Scientist: The target is the nucleoid-associated protein LA_4332 from Leptospiraceae: MFDKIKNFSEILSNMGSFREKMEEVKKRIASIRVVGDAGAGMVTVTASGEGQITNVFINKQLFDADDNKMLEDLVMAATNDALKKAKEATAYEFQSASGGLDFSEISKMFGGKFG

The starting antibody Fv, numbered sequentially along each chain, is: VH: QVQLQESGAELVRPGASVKLSCKASGYTSTDSKSNWVKQRPGQGLEWIGNIRILDRNTNYNQKFKDKATLTVDKSSNTAYIQLSSPTSEDSAVYYCTRIDQGDHYWGQGTTLTVSA VL: DIQLTQSPALMSASPGEKVTMTCSASSSIKSVYWYQQKPRSSPKPWIYLAKLLASGVPARFSGSGSGTSYSLTISSMEAEDAATYYCQQVSSTPYTFGGGTKLELK

Computed backbone of the complex, before any changes:
Amino acid sequence: MFDKIKNFSEILSNMGSFREKMEEVKKRIASIRVVGDAGAGMVTVTASGEGQITNVFINKQLFDADDNKMLEDLVMAATNDALKKAKEATAYEFQSASGGLDFSEISKMFGGKFG
Amino acid sequence: QVQLQESGAELVRPGASVKLSCKASGYTSTDSKSNWVKQRPGQGLEWIGNIRILDRNTNYNQKFKDKATLTVDKSSNTAYIQLSSPTSEDSAVYYCTRIDQGDHYWGQGTTLTVSA
Amino acid sequence: DIQLTQSPALMSASPGEKVTMTCSASSSIKSVYWYQQKPRSSPKPWIYLAKLLASGVPARFSGSGSGTSYSLTISSMEAEDAATYYCQQVSSTPYTFGGGTKLELK
């Protein structure tokens, strides 16, 4: 009985510390900025660690070419590259902070936002 | 309006290490790479390698990894290539290049002559 | 390493002729860049991403291709187009160049 109560108290304390640590990781993730690239910089897309697109750059020459398909393909490629880099950066942050919790556990914590 | 200014022509003896420079001016994005290209007289273009300005990460053409060392001085926005133990095979024009937001910029080239 | 083979190595054209030169990659690449080089001058960017003309490039130039096969076309040769043209890939390091096509005025 007393050992179960003591272990439960330790579990609650560890859960509090874990939650506080994860809130700091969430703040670091929100400040992450990664840049996806296509066409050697003809299109770049900036994404946050939370997967929000915060900037898109398109070189003017893509408009001058009047090739909508090329522009669409490059925007898609740069966006996908940014999202991939954002997932990698956030996974690294959780791995470093969590002492090696696997990505599926981290993904569940954020409701599958990492994919 | 990015401009790449390379150092002047060099004449060196075999084995005398040489360091060529390339200063960038004008707008340059925070995440660009400085590339180096070799062209021997009457020959084509060879990519030597590049260096990422932000973190100094380098990629070398394996042919040049024991010949060339790429460095950068971030505060002066100047890239360098050092050639070790030059031989007559190293006599060439050396170009620095950058790709900045999709636009390609080339320096004027530096002629290196390795004498006997 | 990805090899780029340019064909032909040397060609001539009279004023007004259509010119086509090719750049073939040993494996699939995302795109190529084309450069024009005249004697005693640095290479000049000419065509980006296989088809986008660099600033100041005359509209008689065009580029096309995908995967392993790319081409540069001049619809009507002008004397000033005599130069050596290089292709380059930047899909994977080393960022190899083709051997060049020298275009002479006939």

All structures and binding changes here are computed predictions, not measurements.

The first variant combines heavy-chain G102V and light-chain V90M. The glycine, in CDR-H3, makes a backbone-to-backbone hydrogen bond with target A40, which the valine in CDR-L3 only grazes. Does the binder attach better than before?

Colleague: No, it is predicted to attach less well, with no reliable placement on the target. Glycine lets two backbones approach closely, so a branched valine may crowd that spot, though the methionine could also contribute.

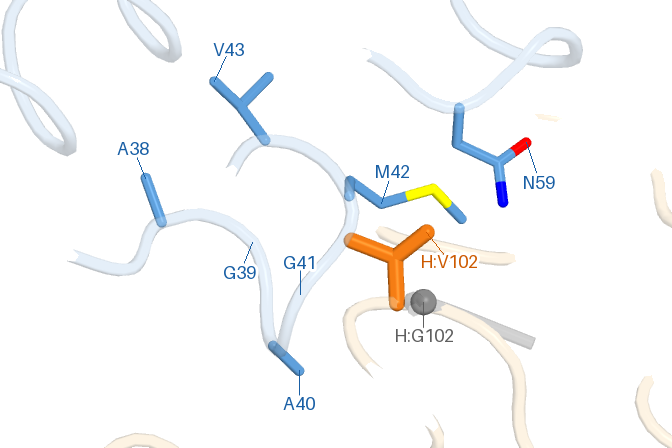
Heavy-chain G102V overlaid on the earlier pose near target A40 and G41, with the old side chain gray, the new one orange and target residues blue. Dashes in these pictures mark polar contacts in a single prediction; some don't hold up in repeat predictions, and the text doesn't count them.

Scientist: Light-chain Y48, in the framework, rests against target M42, and light-chain L53 brushes target Q61. Would Y48P with L53D hurt the grip?

Colleague: Yes, it should weaken binding, and the predicted arrangement becomes uncertain. Proline removes the ring covering that methionine and restricts the backbone, while aspartate adds a charge. Either could be responsible.

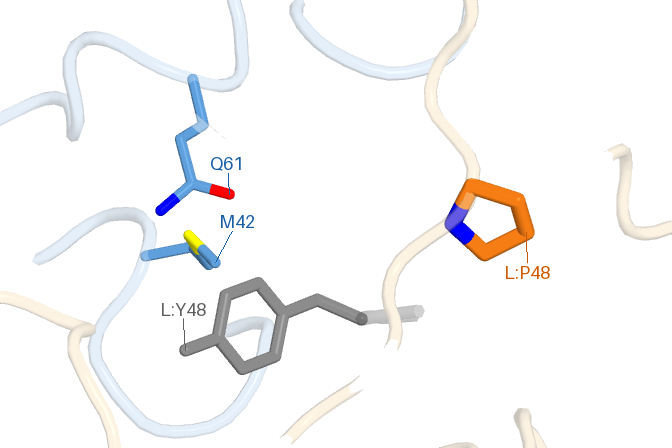
Light-chain Y48P overlaid on the earlier pose, with target M42 and Q61.

Scientist: I'm weighing heavy-chain G102Y with light-chain Y48W, replacing the residues that meet target A40 and M42. Is that better or worse than the best design so far?

Colleague: Worse; predicted binding drops, and no convincing complex emerges. Both substitutions add bulk, which may not fit where the backbones meet or against the target's methionine.

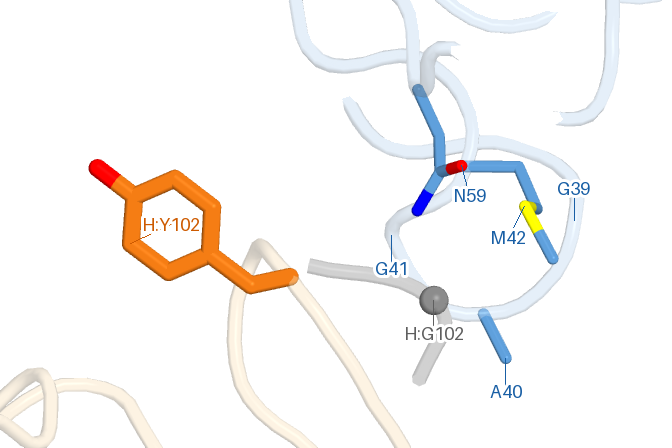
Heavy-chain G102Y overlaid on the earlier pose, with target A40, G41 and N59.

Scientist: Heavy-chain D103 hydrogen-bonds to target N59 and Q61. Does D103E improve attachment, together with light-chain V90I at the edge of target A40?

Colleague: No, the prediction is about as before. Glutamate keeps both hydrogen bonds, presumably because it offers the same carboxylate to those target amides. The isoleucine makes no lasting contact. Neither substitution is kept.

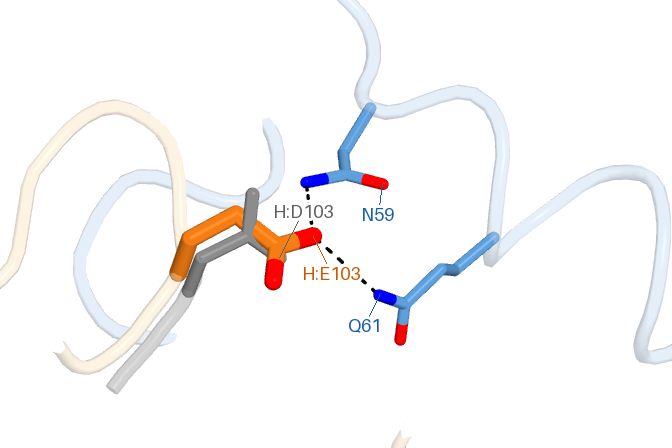
Heavy-chain D103E beside target N59 and Q61.

Scientist: Would heavy-chain D103N with light-chain Y33R hurt? The aspartate holds those two amides, and the tyrosine, in CDR-L1, hydrogen-bonds to the backbone of target G39.

Colleague: Yes, binding is expected to weaken, with no dependable pose. Asparagine gives up the negative charge, and arginine replaces a rigid ring with a flexible, positive side chain. Both polar contacts may suffer.

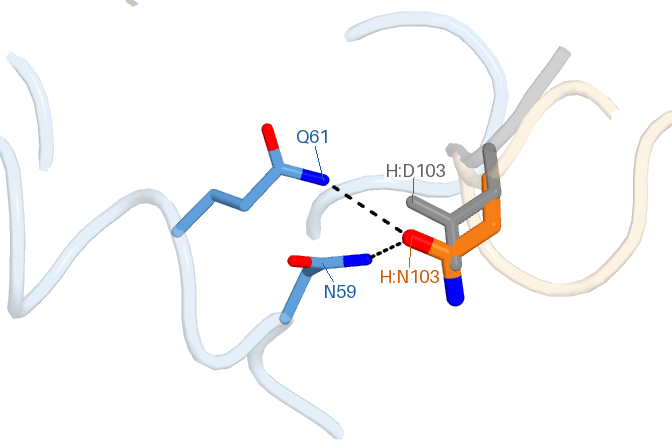
Heavy-chain D103N with target N59 and Q61.

Scientist: How about heavy-chain D103Y with light-chain Y48L, changing the partners of target N59, Q61 and M42? Better or worse?

Colleague: Worse, by prediction, and the binder's position is unresolved. Tyrosine cannot reproduce a compact carboxylate, and leucine offers the target's methionine no aromatic face. Either loss might matter.

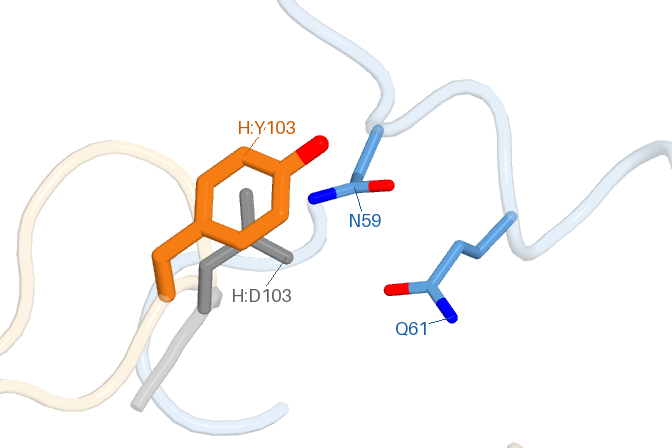
Heavy-chain D103Y with target N59 and Q61.

Scientist: In CDR-L2, light-chain L52 lies against target L62 and M70, while light-chain A54 just reaches target Q61. Does the binder attach better after L52V and A54R?

Colleague: No, computed binding is about the same. Valine keeps target M70 and trades L62 for Q61. Arginine still only skims Q61, though light-chain S55 gains a backbone hydrogen bond to it. This edge seems to tolerate a smaller hydrophobic residue, but the best design so far stands.

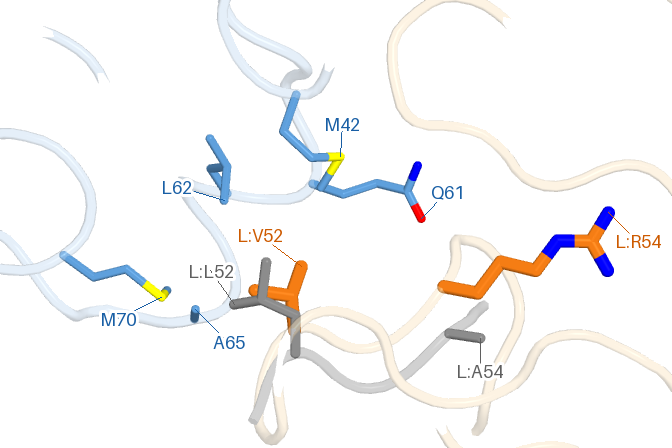
Light-chain L52V and A54R near target Q61, L62 and M70.

Scientist: Would heavy-chain G102N and D103M hurt the grip? These are the CDR-H3 neighbours bonded to target A40, N59 and Q61.

Colleague: Yes, the prediction is weaker, without a trustworthy binding mode. Methionine cannot replace the carboxylate's hydrogen bonds, and asparagine adds a side chain where the backbones meet, so there are two plausible causes.

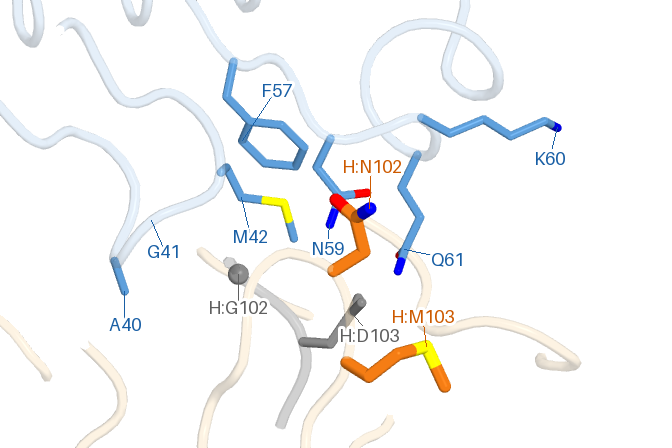
Heavy-chain G102N and D103M overlaid on the earlier pose, with target A40, N59 and Q61.

Scientist: Next I'm considering light-chain Y33H and L53N. The tyrosine bonds to the backbone of target G39, and the leucine has only a glancing contact with target Q61. Better or worse?

Colleague: Worse; modelled binding drops and the pose is uncertain. Histidine may be too short to reach that backbone. The leucine could also be supporting its own loop, which a polar residue might do poorly.

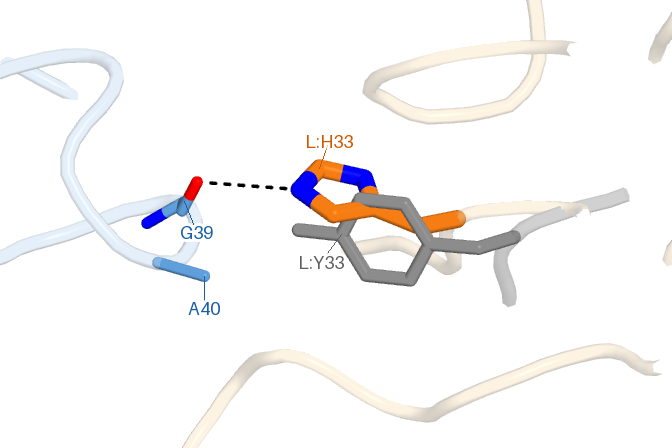
Light-chain Y33H with target G39 and A40.

Scientist: Light-chain L49 sits against target G39 and M42. Does L49F improve attachment when paired with heavy-chain D103E, opposite target N59 and Q61?

Colleague: No, it is predicted to attach less well, and no clear placement is found. Since D103E was tolerated earlier, suspicion falls on the phenylalanine, whose ring may be too large here, although it is not tested alone.

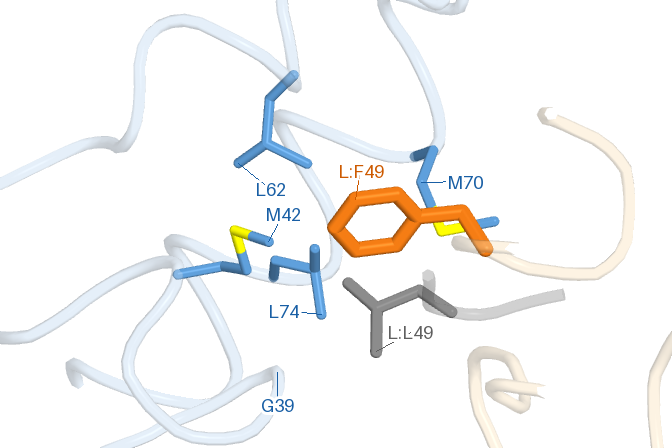
Light-chain L49F among target G39, M42, L62 and M70.

Scientist: Would light-chain Y48M with L49D hurt? Both original residues cover target M42, and the leucine also meets target G39.

Colleague: Yes, predicted binding weakens, again without a settled pose. Burying aspartate against a hydrophobic surface is probably costly, and losing the tyrosine ring may add to that.

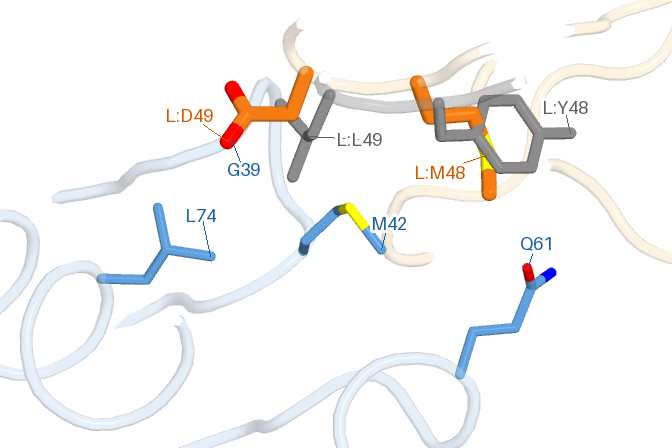
Light-chain Y48M and L49D near target G39 and M42.

Scientist: Then there is heavy-chain R52Q in CDR-H2, with light-chain S92P in CDR-L3. Neither original residue has a consistent target contact. Better or worse?

Colleague: Better; predicted binding improves, making this the best design so far. The glutamine settles against target V35, and heavy-chain D31 now contacts target V35 and T44, hydrogen-bonding to the threonine. Heavy-chain D103 loses both hydrogen bonds, and light-chain L49 leaves target G39.

Replacing a long, charged arginine may let the heavy chain approach the target's strands. The proline makes no steady contact but could stiffen its loop, so neither gets sole credit.

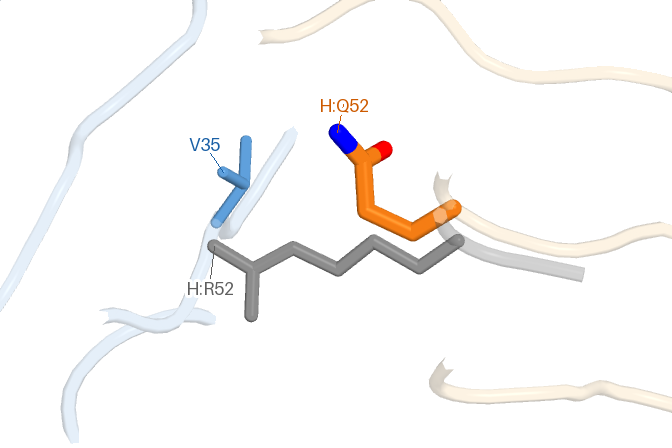
Heavy-chain R52Q by target V35, with the old binder overlaid on the new pose.

Scientist: In that design, heavy-chain K33 in CDR-H1 forms a salt bridge with target D37 but lies near target K85. Light-chain V90 now rests on target G39 and A40. Do K33H and V90F improve attachment?

Colleague: Yes, it is predicted to attach better, and both substitutions carry forward into the best design so far. Histidine hydrogen-bonds to target D37 and, being mostly neutral, probably eases repulsion from K85. Phenylalanine covers target A40, and light-chain K51 gains packing and a hydrogen bond to the backbone of target A65. The two substitutions' shares cannot be separated.

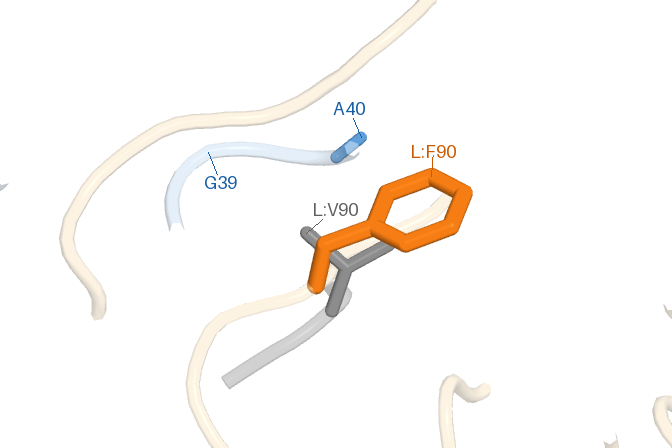
Light-chain V90F with target G39 and A40.

Scientist: Heavy-chain D55 now lies against target V34 and hydrogen-bonds to the backbone of target V35, while heavy-chain G102 pairs backbones with target G41. Would D55A with G102D hurt?

Colleague: Yes, predicted binding weakens greatly, and the binder shifts. Alanine only brushes target R33 and V35, and the new aspartate only grazes target N59. Heavy-chain D31 leaves target V35 and T44 for F57. Losing both bonds to the target's backbone probably loosens the alignment.

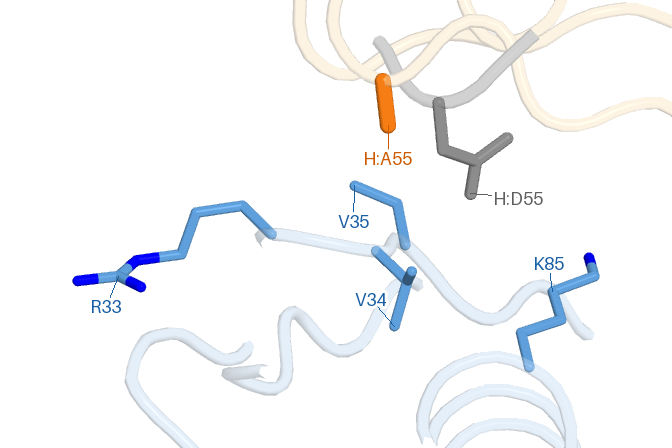
Heavy-chain D55A near target R33, V34 and V35.

Scientist: I'm weighing heavy-chain D31E with light-chain L49I. The aspartate contacts target V35 and hydrogen-bonds to T44, and the leucine now nestles among target M42, L62 and M70. Better or worse?

Colleague: Neither; the prediction is about the same, so they are not kept. Isoleucine retains all three hydrophobic partners. Glutamate keeps the packing but loses the hydrogen bond, and heavy-chain L54 loses target R33. Similar chemistry seems sufficient at both substituted positions.

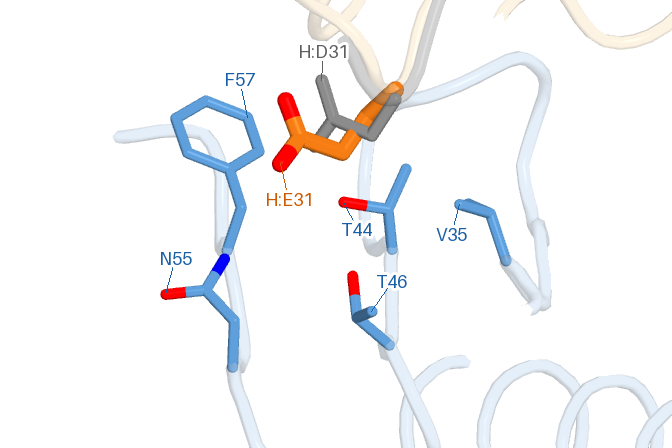
Heavy-chain D31E with target V35 and T44.

Scientist: Does the binder attach better after heavy-chain D55N and light-chain F90L? The aspartate holds target V34 and V35, and the phenylalanine covers target A40.

Colleague: No, it is predicted to attach far less well. Asparagine has no stable contact, and leucine hardly reaches target A40. The pose moves: heavy-chain D103 regains target N59 and Q61, while heavy-chain D31 loses target V35 and T44. An amide may accept the backbone hydrogen bond less well than a carboxylate, though the lost ring could matter too.

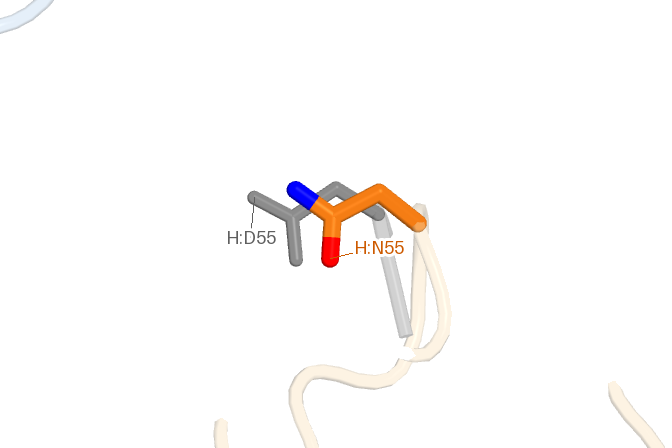
Heavy-chain D55N, with the old binder overlaid on the new pose and no target residue close enough to draw.

Scientist: Would heavy-chain D55F with Q101V hurt the grip? The aspartate bonds to target V35, and the glutamine lies on target F57, with a backbone hydrogen bond to target N59.

Colleague: Yes, the predicted loss is large, and the binder shifts again. Phenylalanine leans on target R33 and V35 but cannot make the hydrogen bond, and valine scarcely meets target N59. Heavy-chain D31 again leaves target V35 and T44. Every replacement of heavy-chain D55 accompanies a large drop, suggesting an anchor, though each comes with another substitution.

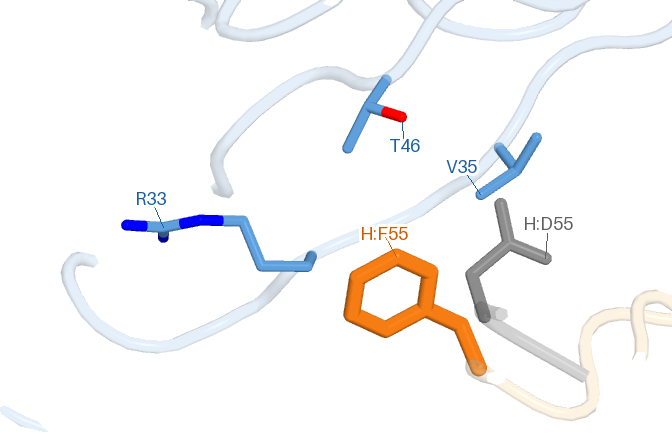
Heavy-chain D55F near target R33 and V35, with the old binder overlaid on the new pose.

Scientist: What about heavy-chain G102F with light-chain L52I? The glycine bonds to the backbone of target G41, and the leucine now touches target Q61, D64 and A65. Better or worse?

Colleague: Worse; computed binding drops. Phenylalanine loses the backbone bond and only skims target N59 and K60, while isoleucine keeps just target A65. Heavy-chain D31 moves from target V35 and T44 to T46 and N55. As with the other glycine replacements, crowding is plausible, but the isoleucine's reduced packing may contribute.

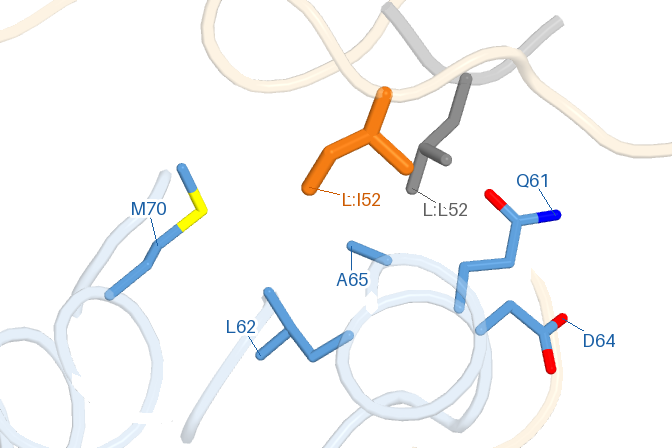
Light-chain L52I with target Q61, D64 and A65.

Scientist: Which design comes out best overall?

Colleague: The one carrying heavy-chain K33H and R52Q with light-chain V90F and S92P. It is predicted to bind far better than the start, with moderate confidence in the interface: VH: QVQLQESGAELVRPGASVKLSCKASGYTSTDSHSNWVKQRPGQGLEWIGNIQILDRNTNYNQKFKDKATLTVDKSSNTAYIQLSSPTSEDSAVYYCTRIDQGDHYWGQGTTLTVSA VL: DIQLTQSPALMSASPGEKVTMTCSASSSIKSVYWYQQKPRSSPKPWIYLAKLLASGVPARFSGSGSGTSYSLTISSMEAEDAATYYCQQFSPTPYTFGGGTKLELK

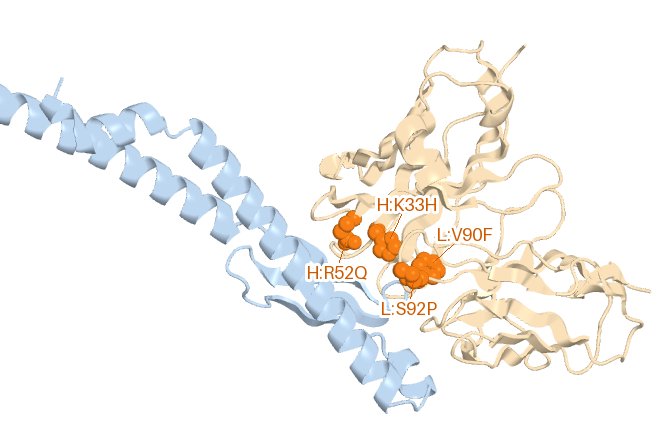
The whole final complex, with the target pale blue, the binder pale orange and side chains that differ from the start as orange spheres.

Scientist: What does this target want from a binder?

Colleague: Along the target's strands, the predictions favor aspartate at heavy-chain 55, bonding to the backbone of V35, and aspartate or glutamate at heavy-chain 31, against V35 and T44. They favor glutamine at heavy-chain 52 and histidine at heavy-chain 33, facing target D37, over the original positive residues.

At the target's G39 to G41 loop, they favor glycine at heavy-chain 102, tyrosine at light-chain 33 and phenylalanine at light-chain 90, with heavy-chain Q101 on nearby target F57. Target M42 suits tyrosine at light-chain 48 and leucine or isoleucine at light-chain 49, which also reaches target L62 and M70.

The things to avoid are replacing heavy-chain D55 or G102, putting charge or extra bulk against target M42, and using non-acidic residues at heavy-chain 103, although that position's hydrogen bonds are absent from the final pose. Since all substitutions come in pairs, these individual preferences remain inferences.